The target is PTS lactose/cellobiose transporter subunit IIA, from Erysipelotrichia.

Target sequence: MHGLELISFKIINHVGAARDKFIEAIAAAKKNDFPLAEKLLKEGEAQFIIGHRAHTELIQQDVRSESVVMSLLLTHAQDQLMSAEAFKIIASELIDVYKRINNV

Starting minibinder: SPSAERQRIRTRTVDAIAEAIENDGAIPDALQYVQDRIDEVRAIGDPADRPLLIFLLLARLFLRQLRRERRRAARARQ

Folding the sequences together gives this model.
């Protein structure tokens, strides 16, 4: 039975997409494309919510793993979740900073 | 774009893993897909791809473990 591993791969996919979108939003704001920056931020938030819900559900299960694969998957899923959450906050703040620099 | 390509690779990998879990015959194709992506990512060498590379290495590790488990299960039934 490999349901937990598959869920972990899915979490990483969604939070990885969110993280990429937040970084792209910063890049768009840097180029003064604020409509694109806001669109990318919203898309990243949608992906983050999906990954965050799946991660919360996984934690709520009685997960016991002696498998090295499962331990590494959980570690990487949590690493990417934390990183995506940090970039969500940073992207939002940097968009505001670039708007102020450009009087928007 | 690089991020669109990373998402495409991750999504295809998740789909390949799901198929391999349900169908032992899909394991070789899944392993080949993942190995090709590992080689491609390493050849490019972009530091931004490090989380993707870890994801792919974990996918390969999982698929190899799945293959071993299915071979053991098949032998135990004989």
């Amino acid at each position: 039975m490999h349901g937990l591993e598959l869920i972990s791969f899915k979490i990483i996919n969604h939070v990885g997409a969110a993280r990429d979108k937040f970084i792209e939003a910063i890049a768009a704001a840097k180029k003064n494309d604020f409509p694109l920056a806001e669109k990318l931020l919203k898309e990243g938030e949608a992906q983050f919510i999906i990954g965050h819900r799946a991660h919360t559900e996984l934690i709520q299960q009685d997960v016991r793993s002696e498998s090295v694969v499962m331990s590494l998957l959980l570690t990487h899923a949590q690493d990417q979740l934390m990183s995506a959450e940090a970039f969500k906050i940073i992207a939002s703040e940097l968009i505001d900073v670039y708007k102020r620099i450009n009087n928007v | 774009s690089p991020s669109a390509e990373r998402q495409r690779i991750r999504t295809r990998t998740v789909d390949a893993i799901a198929e391999a879990i349900e169908n032992d015959g899909a394991i070789p194709d899944a392993l080949q897909y993942v190995q090709d992506r590992i080689d491609e990512v390493r050849a490019i060498g972009d530091p931004a791809d490090r989380p993707l590379l870890i994801f792919l290495l974990l996918a390969r590790l999982f698929l190899r473990q799945l293959r071993r488990e299915r071979r053991r299960a098949a032998r135990a039934r004989q």

All structures and binding changes described here are computed predictions, not measurements.

The first mutant carries A59F, in helix 3 of the binder, where the alanine rests against target F9. Following this mutation, the binder is predicted to bind more weakly than its parent (the best design so far, here the starting one). The mutant cannot be placed reliably on the target. A likely reason is that the space beside target F9 fits a methyl group but not a second aromatic ring.

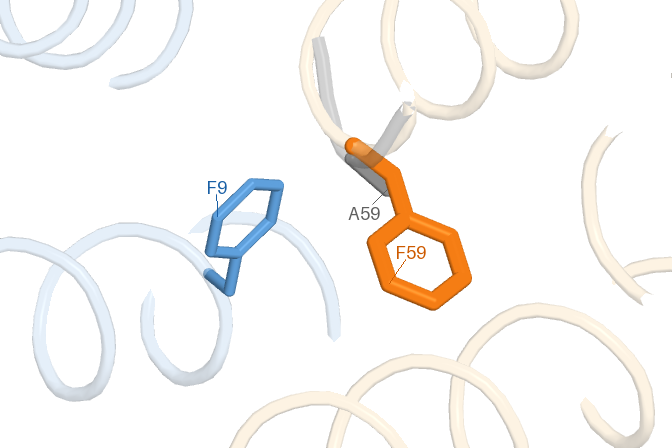
A59F beside target F9, with the old side chain in gray, the new one in orange and target residues in blue. These views use one predicted model apiece and draw its polar contacts as dashes; the description keeps to bonds found in a majority of the models.

L58Y and A59G change neighboring positions in helix 3. Binder L58 sits against target L72, L73 and H76, while A59 meets target F9. Relative to the parent, the pair makes the predicted interaction weaker, and no dependable bound structure emerges. Tyrosine may be too large and polar for the leucine's site, and glycine gives up a methyl group while tending to loosen a helix. Either could be responsible.

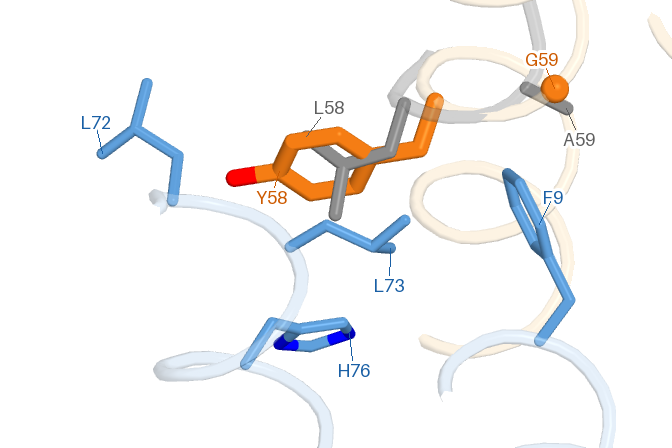
L58Y and A59G with target F9, L72, L73 and H76.

The next mutant combines F62T and E69T. Binder F62 lies across target H2, E5, F9 and V69, and binder E69 hydrogen-bonds to target H2. On evaluation, this binder is expected to bind more weakly than the parent. Its position on the target is uncertain. Threonine is probably too short to replace either the ring's packing or the glutamate's reach, though the two effects cannot be separated.

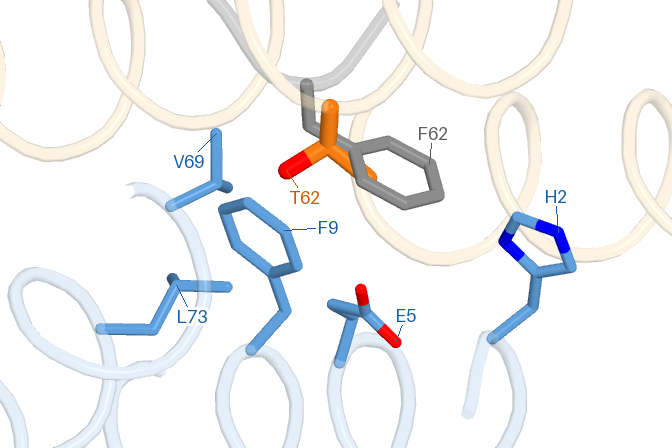
F62T with target H2, E5, F9, V69 and L73.

S3N and R10Q alter helix 1. Binder S3 touches target D20 and E24, hydrogen-bonding to the latter. Binder R10 lies along target N13 and G16, with a hydrogen bond to N13 and a salt bridge to D20. With both mutations, predicted binding is about as strong as before, and the parent is kept.

Binder N3 reproduces the serine's contacts, while Q10 retains only the hydrogen bond to target N13. Elsewhere, binder R6 loses its salt bridge to target D20, and binder P51 loses its contacts with target H76 and Q80. That so much can go at little cost suggests the salt bridges are not the main anchor of this parent.

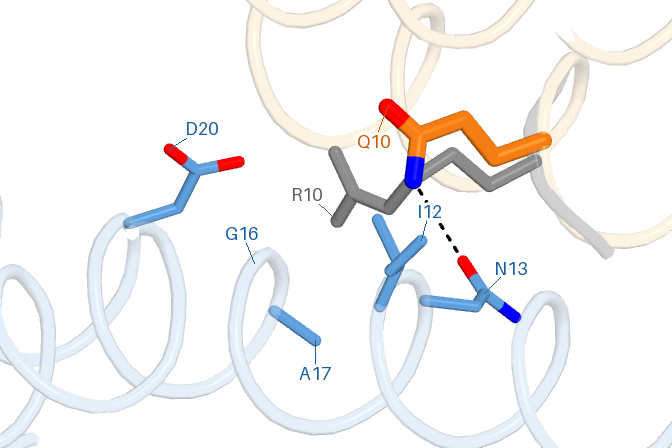
R10Q with target I12, N13, G16, A17 and D20.

Q65R replaces a helix 3 glutamine that only grazes target S67 and V69. Compared with the parent, it weakens the modelled interaction. No trustworthy arrangement of the complex results, so contacts offer no explanation, but a long, positively charged side chain may be unwelcome at this edge of the site.

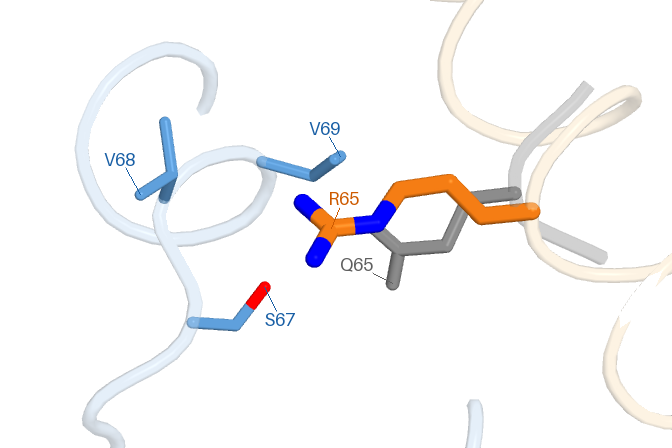
Q65R near target S67, V68 and V69.

I21L changes a helix 1 residue that leans on target H2 and L6. This mutant is computed to bind more weakly than the parent, and its placement is unresolved. Leucine matches isoleucine in size and is similarly hydrophobic, so the position of the branch in the side chain probably matters to the fit.

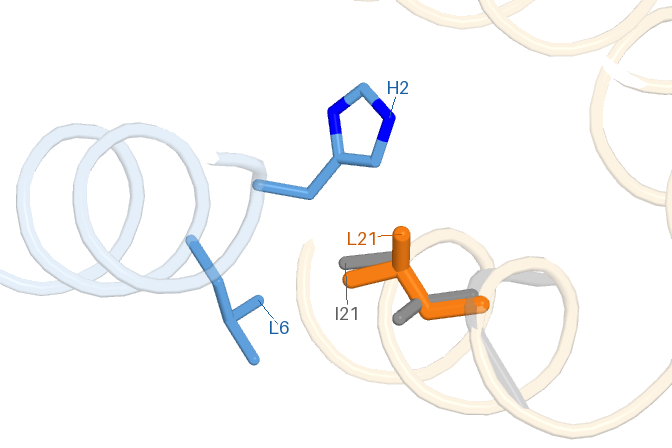
I21L beside target H2 and L6.

I54V and Q65E come together in helix 3, where I54 contacts target H76 and Q65 brushes target S67 and V69. Following these mutations, the binder is predicted to bind far more strongly, and it becomes the parent. Binder V54 still meets target H76, and E65 only skims target V69, so the contacts do not explain the gain. A smaller side chain at 54 or a negative charge at 65 could be behind it, and this mutant alone cannot distinguish them.

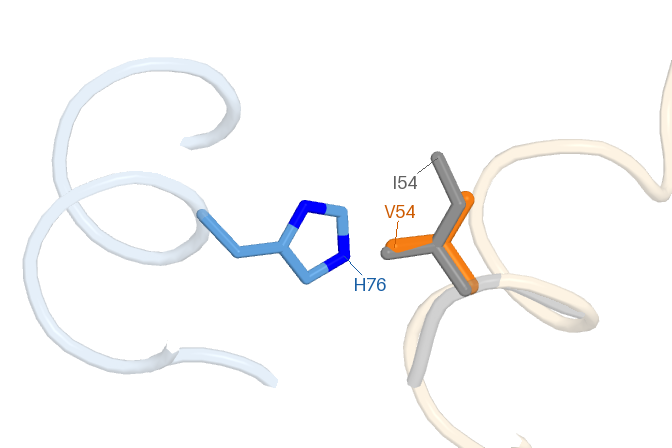
I54V beside target H76.

On the new parent, L61E replaces a helix 3 leucine that rests on target V69. The mutation makes the predicted interaction stronger and is carried forward with I54V and Q65E. Binder E61 hardly reaches target V69, and binder F62 also loses its contact with that residue. Reduced packing does not account for an improvement, so the benefit may come from added negative charge on this part of the binder.

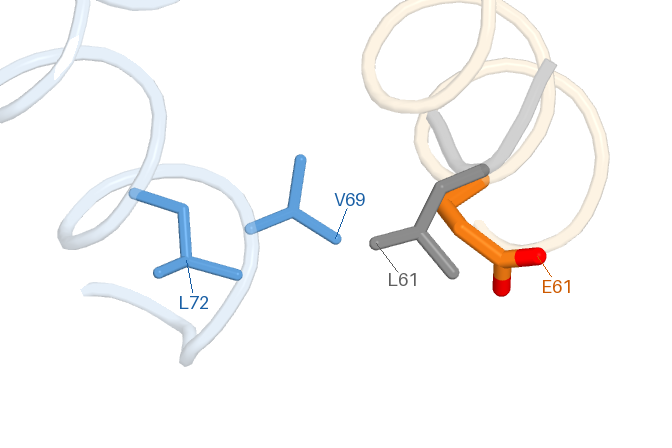
L61E near target V69 and L72.

A18K and L58P affect helices 1 and 3. Binder A18 touches target L6, and L58 nestles among target L72, L73 and H76. Once evaluated, this binder is expected to bind far more weakly than the parent, with no well-defined binding mode. Proline lacks the backbone amide hydrogen that a helix relies on and probably distorts helix 3. Lysine may also crowd a hydrophobic contact, and neither mutation is tested alone.

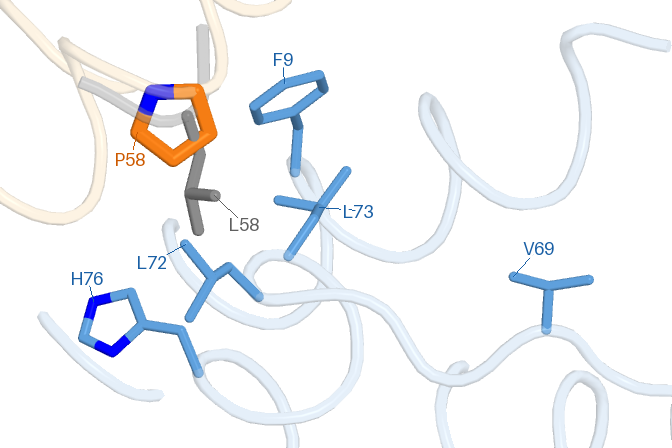
L58P with target F9, V69, L72, L73 and H76.

V54I and E65Q restore two starting residues while leaving E61 in place. In the parent, V54 contacts target H76 and E65 now rests on target V69. After this reversion, predicted binding is far weaker. Binder I54 and Q65 keep those same partners, and E61 even gains contact with target V69. The loss agrees with the earlier gain from the opposite pair, and again the contacts do not reveal its cause.

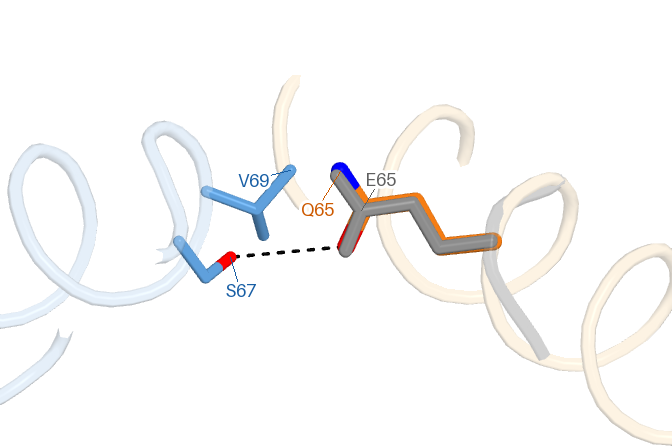
E65Q, made together with V54I, near target S67 and V69.

E65D shortens the acidic side chain that lies against target V69. Relative to the parent, it makes the computed interaction neither clearly stronger nor clearly weaker, so E65 stays. The aspartate makes only glancing contact with target V69 but keeps the charge, which suggests that charge matters more than packing at this position.

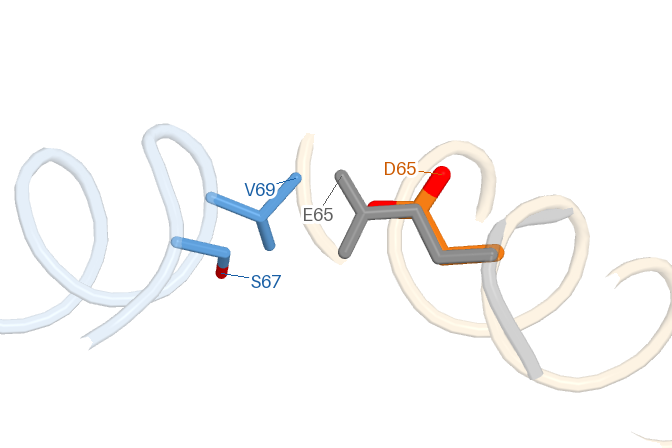
E65D near target S67 and V69.

F55W and L66E both fall in helix 3. Binder F55 presses against target F9 and I12, and L66 against target H2. This mutant is predicted to bind far more weakly than the parent, and no reliable complex is obtained. Tryptophan may overfill the space at 55, while glutamate removes a hydrophobic surface from beside target H2. Their shares of the loss are unknown.

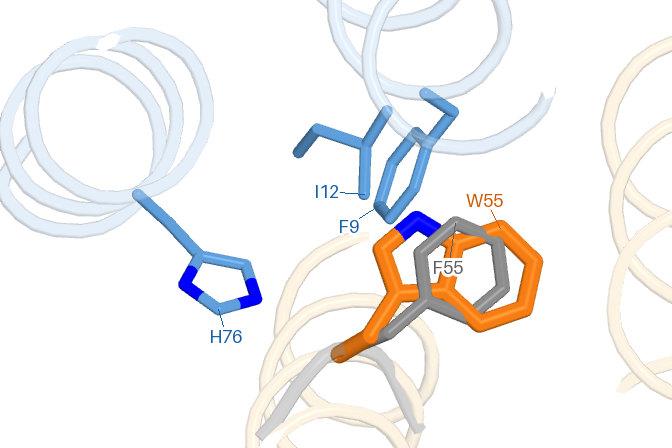
F55W with target F9, I12 and H76.

F62Y adds a hydroxyl to the binder ring that, in this parent, covers target H2, E5 and F9. With this mutation, the binder is expected to bind more weakly. The tyrosine keeps the same partners, and binder I17 gains contact with target L6, so no lost contact explains the result. The hydroxyl may be costly to bury, or poorly placed near target E5.

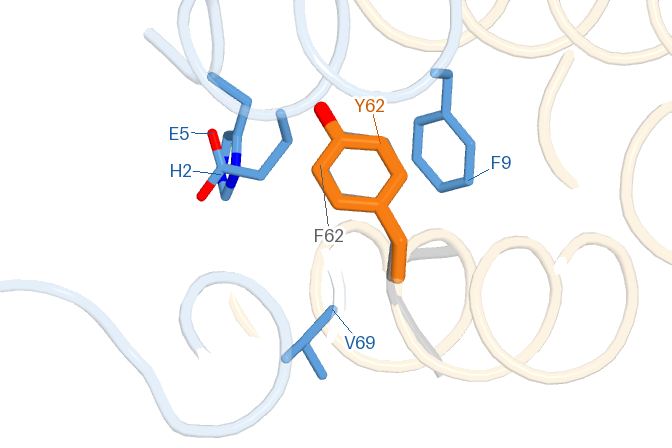
F62Y with target H2, E5, F9 and V69.

P51L and R70K lie far apart along helix 3. Binder P51 touches target Q80 and makes a backbone hydrogen bond to target H76, while R70 scarcely reaches target H2. Against the parent, the pair makes the modelled interaction far weaker.

Binder L51 still meets target Q80 but loses the hydrogen bond, and K70 has no persistent partner. Binder L58 gains contact with target F9, and R10 loses its salt bridge to target D20. Replacing the proline may shift how helix 3 is seated, although a contribution from R70K cannot be excluded.

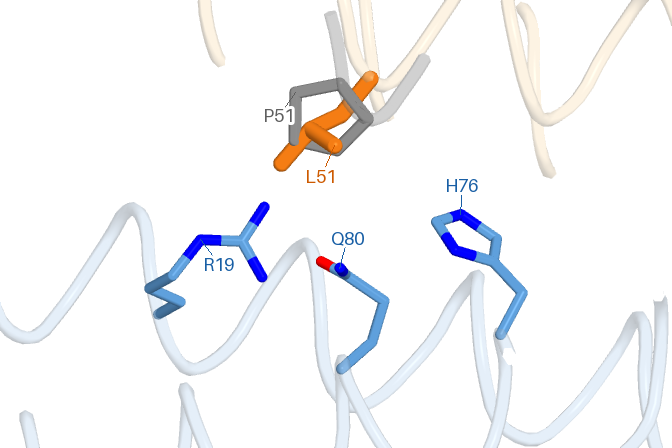
P51L with target R19, H76 and Q80.

I17F puts an aromatic ring in helix 1, where isoleucine abuts target F9. On evaluation, this binder is predicted to bind far more weakly than the parent, and it has no clear position on the target. As with A59F, the likely problem is extra bulk in the close packing around target F9.

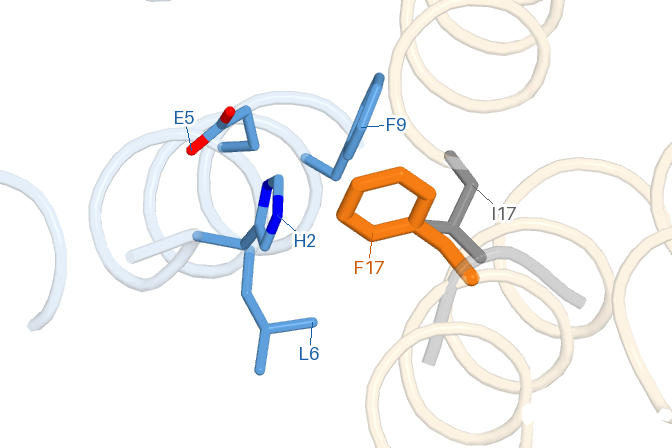
I17F with target H2, E5, L6 and F9.

L58F and E65H replace the leucine that contacts target L72, L73 and H76 and the glutamate beside target V69. Following these mutations, computed binding is far weaker, and the bound arrangement is too uncertain to read. Phenylalanine may fit poorly at 58, and histidine removes the negative charge at 65. Every mutant at 58 so far includes a second mutation, so a need for leucine is plausible but unproven.

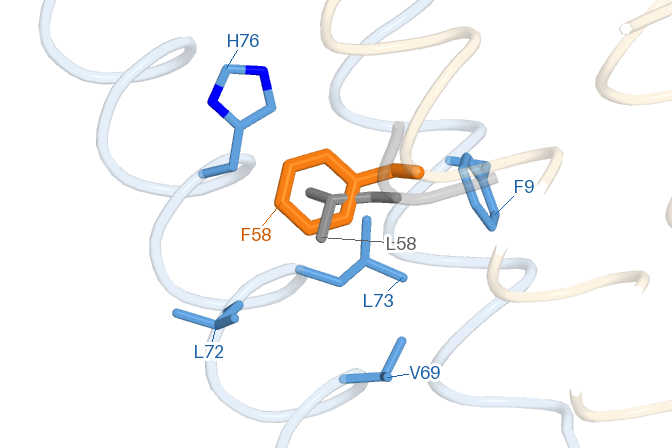
L58F with target F9, V69, L72, L73 and H76.

E65Q, now on its own, exchanges the carboxylate next to target V69 for a neutral amide of nearly the same shape. Relative to the parent, it makes the predicted interaction far weaker. The glutamine lightly brushes target S67 and V69. Since aspartate can stand in for glutamate, and arginine fares worse than glutamine in the starting design, negative charge is the likeliest requirement. Binder E65 shows no salt bridge, so the effect may be electrostatic at longer range or act within the binder itself.

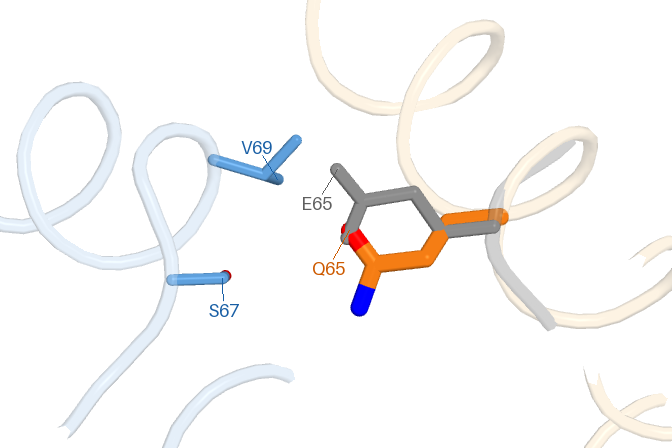
E65Q alone, near target S67 and V69.

P51D replaces the proline that contacts target Q80 and bonds through its backbone to target H76. This mutant is expected to bind far more weakly than the parent. The aspartate stays against target Q80, adds a hydrogen bond to it and forms a salt bridge with target R19, but the bond to H76 is gone. These new polar contacts apparently cannot make up for what proline provides, perhaps a rigid backbone early in helix 3.

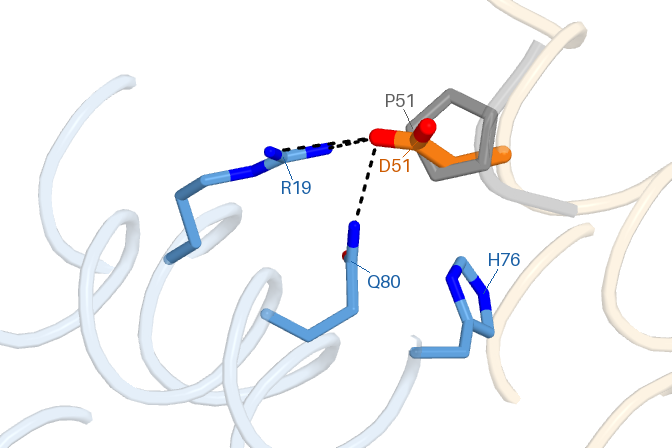
P51D with target R19, H76 and Q80.

F55M and R70L change the ring that lies against target F9 and I12 and the arginine on the fringe of target H2. Following these mutations, the binder is predicted to bind more strongly, and both are kept.

Binder M55 retains target F9 and I12 as partners, while L70 makes no lasting contact. In helix 1, V14 gains contact with target N13 as R10 and T11 lose their hydrogen bonds to it. Flexible methionine may fit the hydrophobic surface better than a rigid ring, or removing a positive charge at 70 may help, in keeping with the results at 61 and 65. Neither mutation can be credited alone.

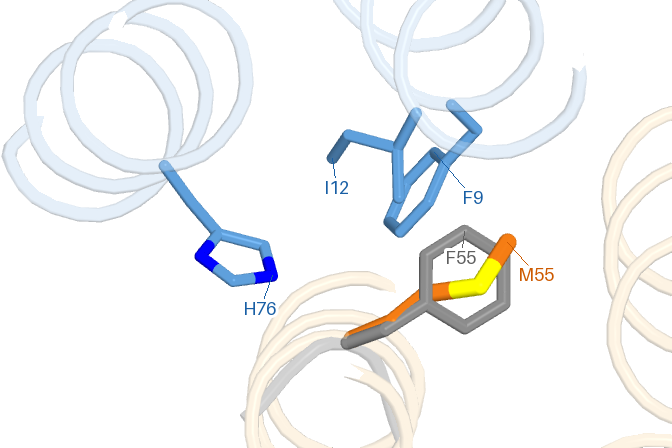
F55M with target F9, I12 and H76.

This last mutant is the best design overall. It carries I54V, F55M, L61E, Q65E and R70L, has a confidently modelled interface, and is predicted to bind far more strongly than the starting design.

Final sequence: SPSAERQRIRTRTVDAIAEAIENDGAIPDALQYVQDRIDEVRAIGDPADRPLLVMLLLAREFLRELRRELRRAARARQ

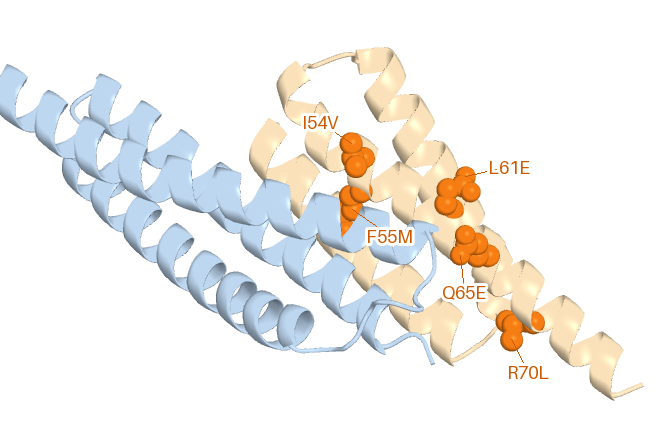
The whole final complex, with the target in pale blue, the binder in pale orange and side chains that differ from the start as orange spheres.

The predictions favor a closely fitted hydrophobic face built from binder helices 1 and 3. Binder V14, I17, M55, A59 and F62 surround target F9, while L58 covers target L72, L73 and H76, with V54 also against H76. Binder A18 meets target L6, and I21 and L66 meet target H2. Single mutations support keeping isoleucine at 17 and 21, alanine at 59 and phenylalanine at 62. The case for valine at 54, methionine at 55 and leucine at 58 rests on paired mutations.

Around that face, the predictions favor proline at 51, glutamate over leucine at 61, and an acidic residue of either length at 65. The polar contacts of binder S3, R6 and R10 with target D20 and E24 appear more forgiving, at least in the starting design. The changes to avoid are added aromatic bulk around target F9, a hydroxyl on the ring at 62, loss of the negative charge at 65, and replacement of P51, even by a residue that gains a salt bridge.